The target was a bacterial thiamine-binding protein, and the binder was a 119-residue nanobody. The site lay mostly on helices and mixed charged with hydrophobic side chains.

Target sequence: MAILQISIIPMGTKTTSVSDYIADVQDFLRERGTPHELHDMGTIIYGNAQDLFALAAQLHELPFVKGSSRVVTNIVVDDRRDKEHGPGEKKASVLRILSARDNEK

Starting nanobody: EVQLVESGGGLVKPGGSLRLSCAASGFTSDIRWNFWFRQAPGKEREFVSAIYQSGRTSYADSVKGRFTISRDNAKNSLYLQMNSLRAEDTAVYYCVTLEFGRYDINRYWGQGTLVTVSS

Predicted structure:
């Protein structure tokens, strides 16, 4: 299981606001049923790492569709493959969440 | 086969109205975003409006309050109501659909319909 944090910064866009492209990303993820959380520093997405990298590539393309000429995308992937950790002592997930904390607003 | 066919373009005076239609067929995915783009002579194609799977809409600043995008899912049709038209709205208008695959985004364009706004 992996966690991907992504923030997408479109530049040279013909759209009027940053919040419009954020809404595009949220719609994209919701329509796929992809587990995710929006927060002030970006979006956190859950899945297997290969699918997450493919998904990040698609998300990076979205601002270009609406006329952006340059996109800077920041990606952090935490890919933990420790097998047979046993049952859900989920303290490690709390530590990963601390860097993306406060999705309550 | 995917087909997008625009109609409803024509000549209209400033301040007038026009309604564009786009008939869509041949898509296999349920997850699609629908767009109107336009291209004025000598200019690059530009975004006009979008309607997403959820029904959320988005508009370029230059058309907000004047243009309304809508969709009829039963007819697989997309519409653009254009009111208070101006000379700068003169362009070829394109119906565009993004179809989302597992690893890619497929982009389909219609052939376009000409809108001329002139005195």
């Amino acid at each position: 299981m992996a966690i991907l944090q992504i923030s997408i910064i479109p530049m040279g866009t013909k759209t009027t606001s940053v919040s419009d492209y954020i809404a595009d990303v949220q719609d994209f993820l919701r329509e796929r049923g992809t587990p995710h959380e929006l927060h002030d520093m970006g979006t956190i997405i859950y899945g297997n790492a290969q699918d997450l990298f493919a998904l990040a590539a698609q998300l990076h393309e979205l601002p270009f569709v609406k006329g952006s000429s340059r996109v800077v995308t920041n990606i952090v992937v935490d890919d933990r493959r420790d097998k047979e950790h046993g049952p859900g002592e989920k303290k490690a997930s709390v530590l990963r969440i601390l860097s993306a904390r406060d999705n309550e607003k | 086969e995917v087909q997008l066919v625009e109609s409803g373009g024509g000549l209209v005076k400033p301040g007038g109205s026009l309604r564009l239609s786009c008939a869509a067929s041949g898509f296999t995915s349920d997850i699609r975003w629908n767009f109107w783009f336009r291209q004025a002579p000598g200019k690059e194609r530009e975004f006009v409006s979008a309607i997403y799977q959820s029904g959320r809409t988005s508009y370029a600043d230059s058309v907000k309050g004047r243009f309304t995008i809508s969709r009829d899912n039963a007819k697989n049709s997309l519409y653009l109501q254009m009111n208070s038209l101006r000379a700068e709205d003169t362009a070829v208008y394109y119906c565009v659909t993004l179809e989302f695959g597992r690893y890619d985004i497929n982009r389909y364009w219609g052939q376009g319909t000409l809108v001329t706004v002139s005195s």

Residues are numbered sequentially along each chain, not by an antibody scheme. All structures and binding changes were predicted by computer, and none was measured. Each mutant was compared with its parent, the best design up to that point.

## Mutant 1: position 58

The swap was S to V at position 58 in CDR2, where serine hydrogen-bonded to target D20 and K66. The predicted advantage lay heavily with the parent, which was kept. The mutant could not be placed reliably, perhaps because valine lacks a hydrogen-bonding side chain.

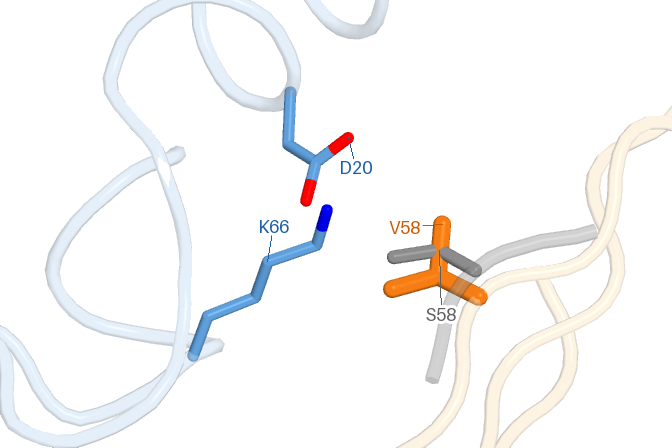
S to V at position 58 beside target D20 and K66, with the old side chain gray, the new one orange and target residues blue. Each close-up shows one of several predicted models, with close polar atoms joined by dashes; some don't hold up in repeat predictions, and the text doesn't count them.

## Mutant 2: position 56

R to Y at position 56 replaced a CDR2 arginine that formed salt bridges with target D20, D24 and D27. Calculations indicated that this strongly disfavored complex formation. No dependable binding geometry emerged, probably because neutral tyrosine cannot complement the acidic cluster.

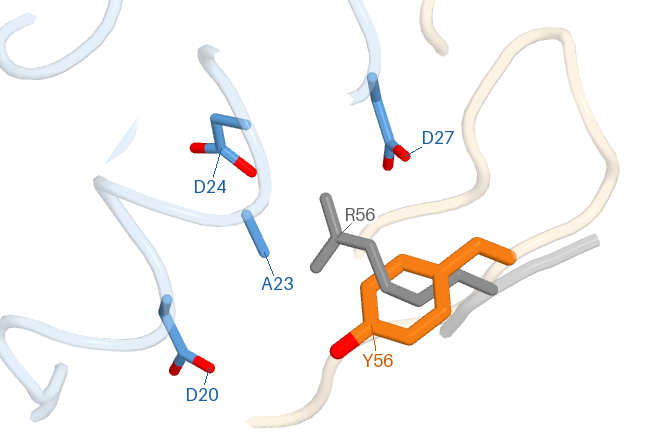
R to Y at position 56, with target D20, A23, D24 and D27.

## Mutant 3: position 33

W to P at position 33 removed a CDR1 ring that lay against target D24, D27, F28, E31 and L62 and hydrogen-bonded to E31. Modelling placed the mutant far below the parent. Its orientation was uncertain; proline offers little surface and may also have distorted the backbone.

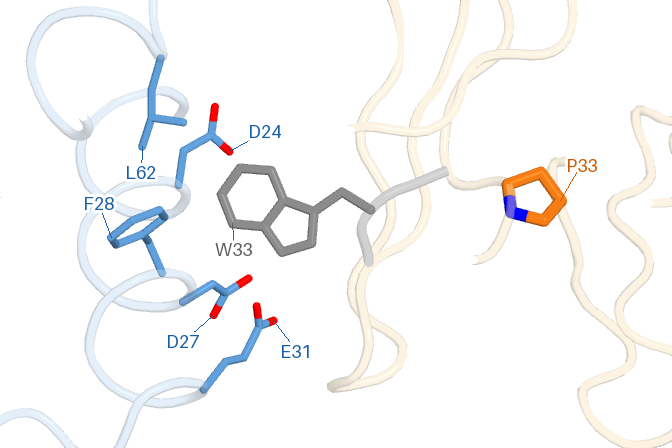
W to P at position 33, laid onto the parent's pose, with target D24, D27, F28, E31 and L62.

## Mutant 4: positions 100 and 105

F to T at position 100 accompanied I to L at position 105, both in CDR3. Phenylalanine had touched target F28 and R32, and isoleucine target Q58. The pair raised predicted affinity and was carried forward. T100 kept only F28, while L105 reached F28, Q58 and E61. Leucine's shape may have fitted better, but neither swap was tested alone.

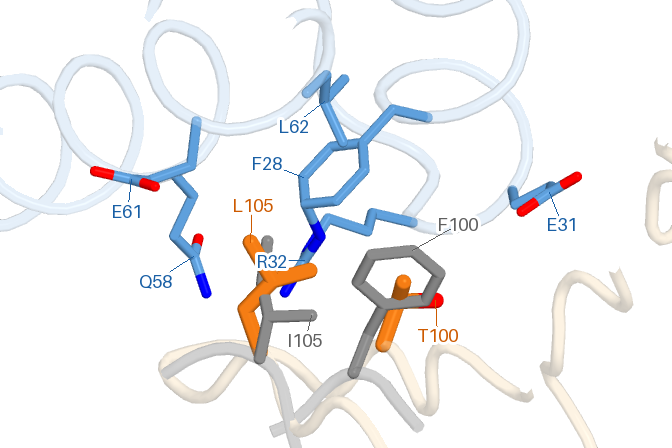
F to T at position 100 and I to L at position 105, with target F28, E31, R32, Q58, E61 and L62.

## Mutant 5: position 58

S to N at position 58 replaced a serine that, in this parent, hydrogen-bonded to target D20. The swap was predicted to be affinity-neutral and was not kept. Asparagine bonded to target K66 instead, and binder R56 lost its D20 bridge. Set beside valine, this suggested that polarity mattered here.

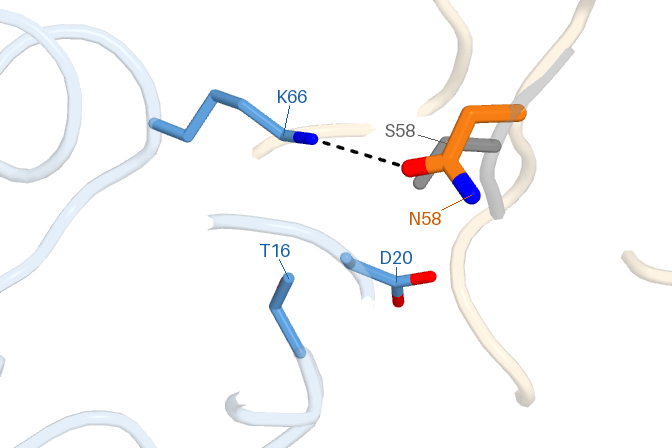
S to N at position 58, with target T16, D20 and K66.

## Mutant 6: position 103

Y to W at position 103 enlarged a CDR3 residue that hydrogen-bonded to target D51 and rested on A54. The computed comparison was a tie, so the parent stayed. Tryptophan retained only the A54 contact, suggesting that the D51 bond was dispensable.

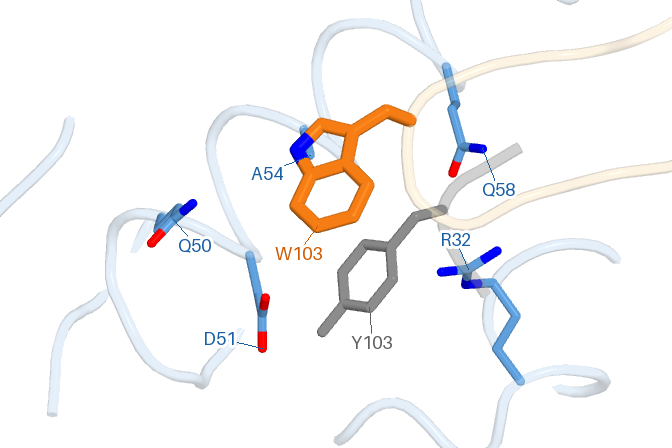
Y to W at position 103, with target R32, Q50, D51, A54 and Q58.

## Mutant 7: position 106

N to Y at position 106 altered a CDR3 residue with no persistent target contact. Calculations indicated that it favored complex formation, and the mutant became the parent. Tyrosine made no lasting contact either. Binder D61 gained a backbone hydrogen bond with target T15, but other contacts lapsed, leaving the gain unexplained.

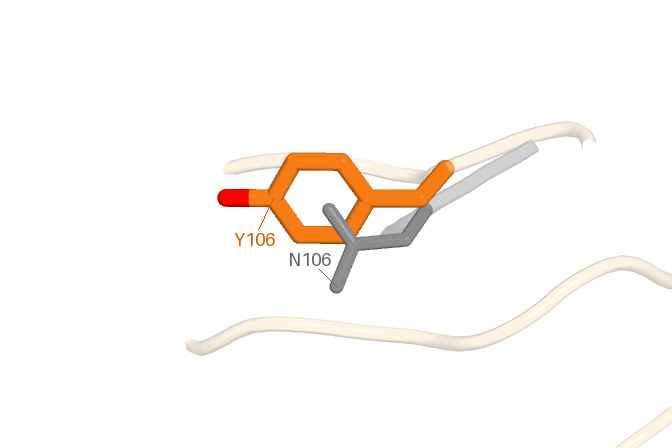
N to Y at position 106, with no target residue near enough to draw.

## Mutant 8: positions 35 and 105

F to I at position 35 in CDR1 came with L to D at position 105. Phenylalanine had contacted target V65 and K66, and leucine target F28, Q58, E61 and L62. Modelling put the pair below the parent. I35 only grazed V65, and D105 held only Q58, with a hydrogen bond. Lost hydrophobic packing at either position could have been responsible.

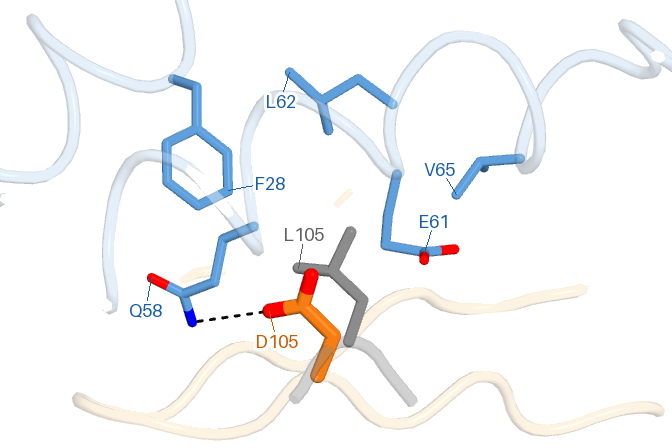
L to D at position 105, with target F28, Q58, E61, L62 and V65.

## Mutant 9: position 101

G to S at position 101 added a side chain where the CDR3 backbone hydrogen-bonded to target Q58. Predicted affinity was essentially unchanged, and glycine stayed. Serine's backbone bonded to target R32 as well as Q58, so a small side chain appeared tolerable.

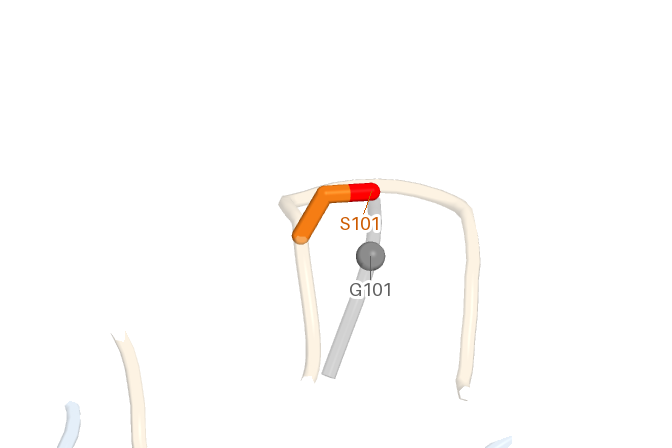
G to S at position 101, with no target residue drawn.

## Mutant 10: position 56

R to K at position 56 conserved the charge that paired with target D20, D24 and D27. Arginine also lay on target A23 and bonded to its backbone. The prediction classed the swap as strongly affinity-reducing. Lysine bridged only D27, and binder S58 lost its hydrogen bonds. Arginine's broad guanidinium group probably spanned the acids as a single amine could not.

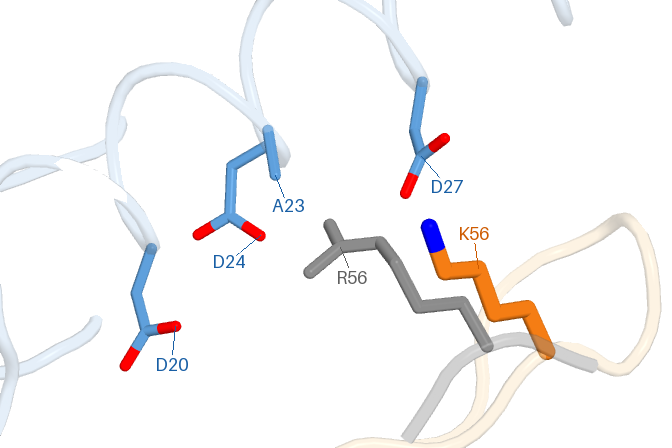
R to K at position 56, with target D20, A23, D24 and D27.

## Mutant 11: position 107

R to L at position 107 changed a CDR3 residue resting on target V65. The computed advantage went to the mutant, which became the parent. Leucine kept that contact, and binder S54 gained a backbone hydrogen bond to target E31. A nonpolar side chain may have suited the valine better.

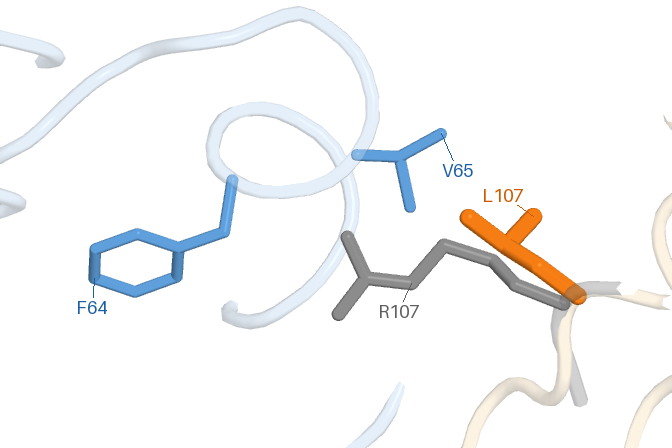
R to L at position 107, with target F64 and V65.

## Mutant 12: position 100

T to K at position 100 put a charge where threonine touched target F28. Calculations indicated a neutral effect on complex formation, and threonine was retained. Lysine kept F28 and formed a salt bridge with target E31, possibly offset by contacts lost from binder I31 and Q53.

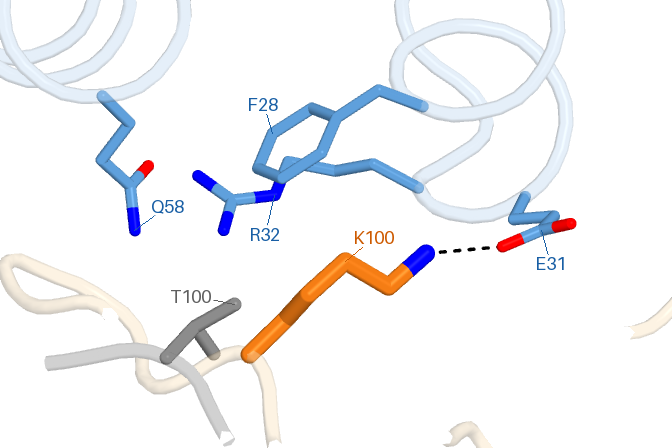
T to K at position 100, with target F28, E31, R32 and Q58.

## Mutant 13: position 35

F to V at position 35 removed the ring lying against target V65 and K66. Modelling ranked the mutant far below the parent. Valine made no stable contact, and binder W33 and L105 lost some packing. The ring probably both reached the target and supported nearby contacts.

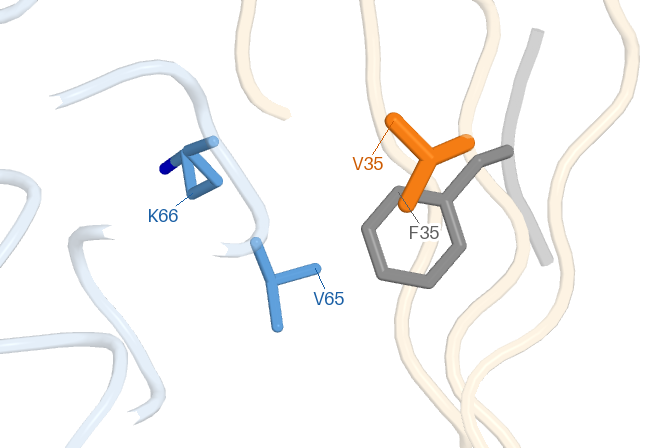
F to V at position 35, with target V65 and K66.

## Mutant 14: position 29

S to L at position 29 changed a CDR1 residue without a regular target partner. The swap raised predicted affinity and was carried forward. Leucine likewise found no partner. Binder F47 regained target T16 while binder I31 and Q53 lost contacts, so the interface offered no clear explanation.

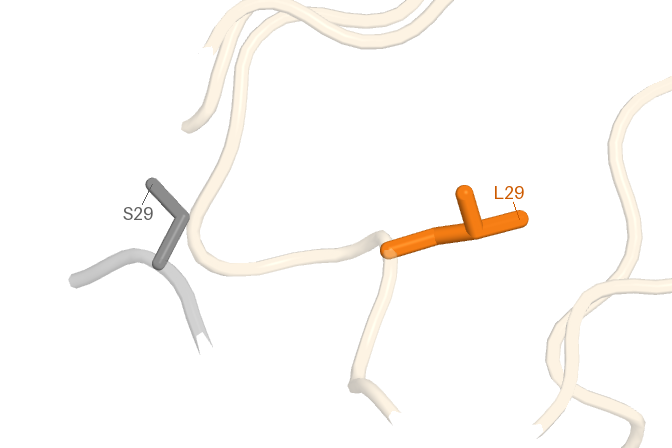
S to L at position 29, with the old binder laid onto the new pose and no target residue near enough to draw.

## Mutant 15: position 56

R to Y at position 56 recurred in the updated parent, where arginine still bridged target D20, D24 and D27, close to the like-charged K66. The predicted advantage went to the parent by a wide margin. Tyrosine merely brushed D27, again suggesting dependence on the salt bridges.

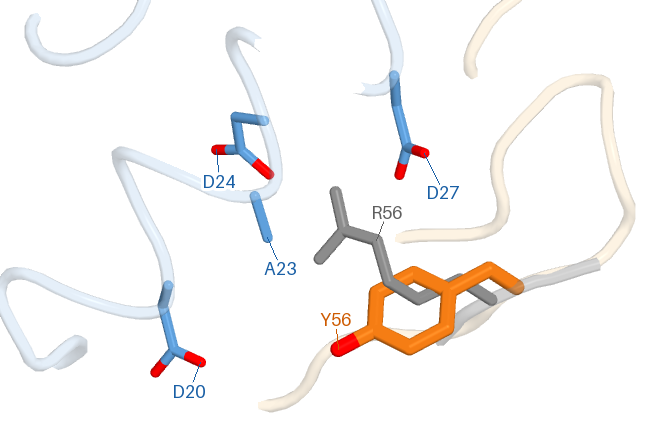
R to Y at position 56, with target D20, A23, D24 and D27.

## Mutant 16: position 31

I to S at position 31 shortened a CDR1 side chain that no longer touched the target consistently. The swap was computed to be neutral toward complex formation and was not kept. Serine also made no sustained contact, which probably explained the tolerance.

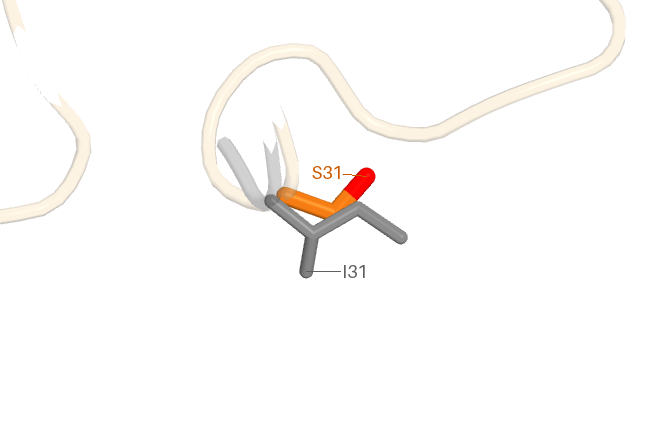
I to S at position 31, with no target residue near enough to draw.

## Mutant 17: positions 33 and 35

W to F at position 33 accompanied F to Y at position 35. Tryptophan had contacted target D24, D27, F28, E31 and L62, and phenylalanine target V65 and K66. Modelling placed the pair below the parent. F33 lost D24, L62 and the hydrogen bond to E31, while Y35 lost K66. Aromatic character alone seemed insufficient, although the two effects could not be separated.

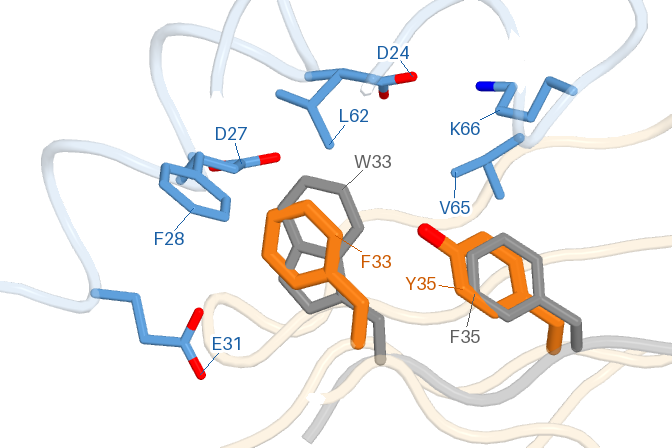
W to F at position 33 and F to Y at position 35, with target D24, D27, F28, E31, L62, V65 and K66.

## Mutant 18: position 59

Y to N at position 59 removed a CDR2 ring that only skimmed target T15 and T16. Expected affinity stayed about the same, and the parent was retained. Asparagine made equally marginal contact, consistent with a peripheral position.

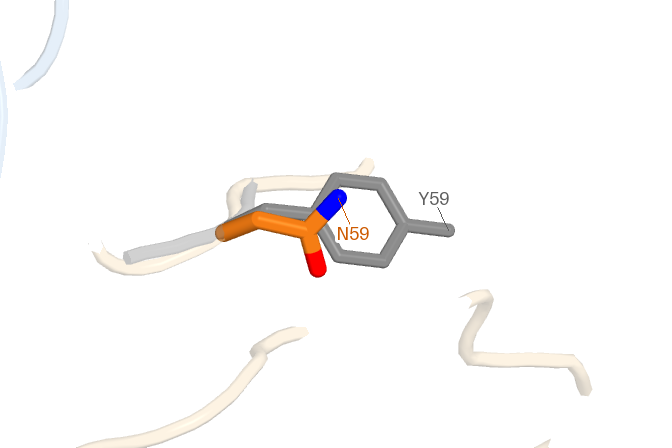
Y to N at position 59, with no target residue drawn.

## Mutant 19: position 53

Q to K at position 53 added a charge where the CDR2 glutamine leaned on target E31. The prediction classed it as affinity-neutral, and it was not kept. Lysine touched E31 without forming a salt bridge, so the charge apparently added little.

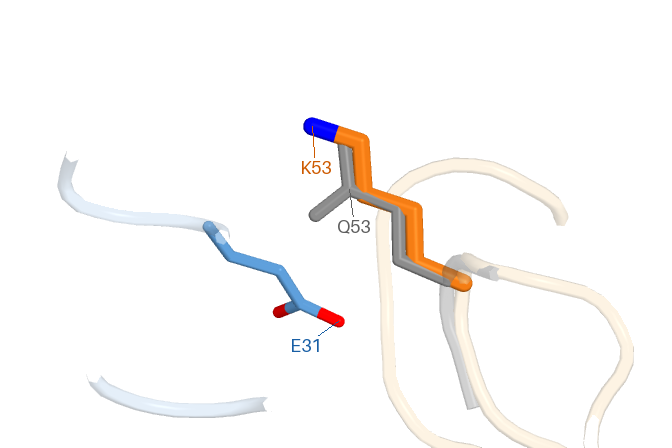
Q to K at position 53, with target E31.

## Final design and target preferences

The best design was mutant 14, predicted to bind far better than the start. It carried S to L at position 29, F to T at 100, I to L at 105, N to Y at 106 and R to L at 107.

Final nanobody: EVQLVESGGGLVKPGGSLRLSCAASGFTLDIRWNFWFRQAPGKEREFVSAIYQSGRTSYADSVKGRFTISRDNAKNSLYLQMNSLRAEDTAVYYCVTLETGRYDLYLYWGQGTLVTVSS

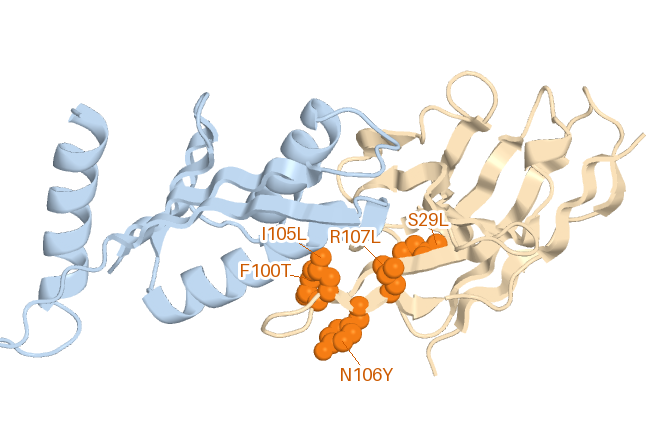
The final complex, with the target pale blue, the binder pale orange and side chains that differ from the start as orange spheres.

The predictions favored a binder with arginine at 56 across the target's acidic D20, D24 and D27, supported by a small hydrogen-bonding residue at 58. They also favored tryptophan at 33 against target F28, E31 and L62, and phenylalanine at 35 against target V65 and K66.

In CDR3, the preferred designs had leucine at 105, though it was only changed in pairs, and leucine at 107. Binder L29 and Y106 helped without evident direct contact, while positions 31, 53, 59, 100, 101 and 103 tolerated the single swaps tried. The predictions argued against shrinking the rings at 33 and 35, placing valine at 58, or replacing R56, even with lysine.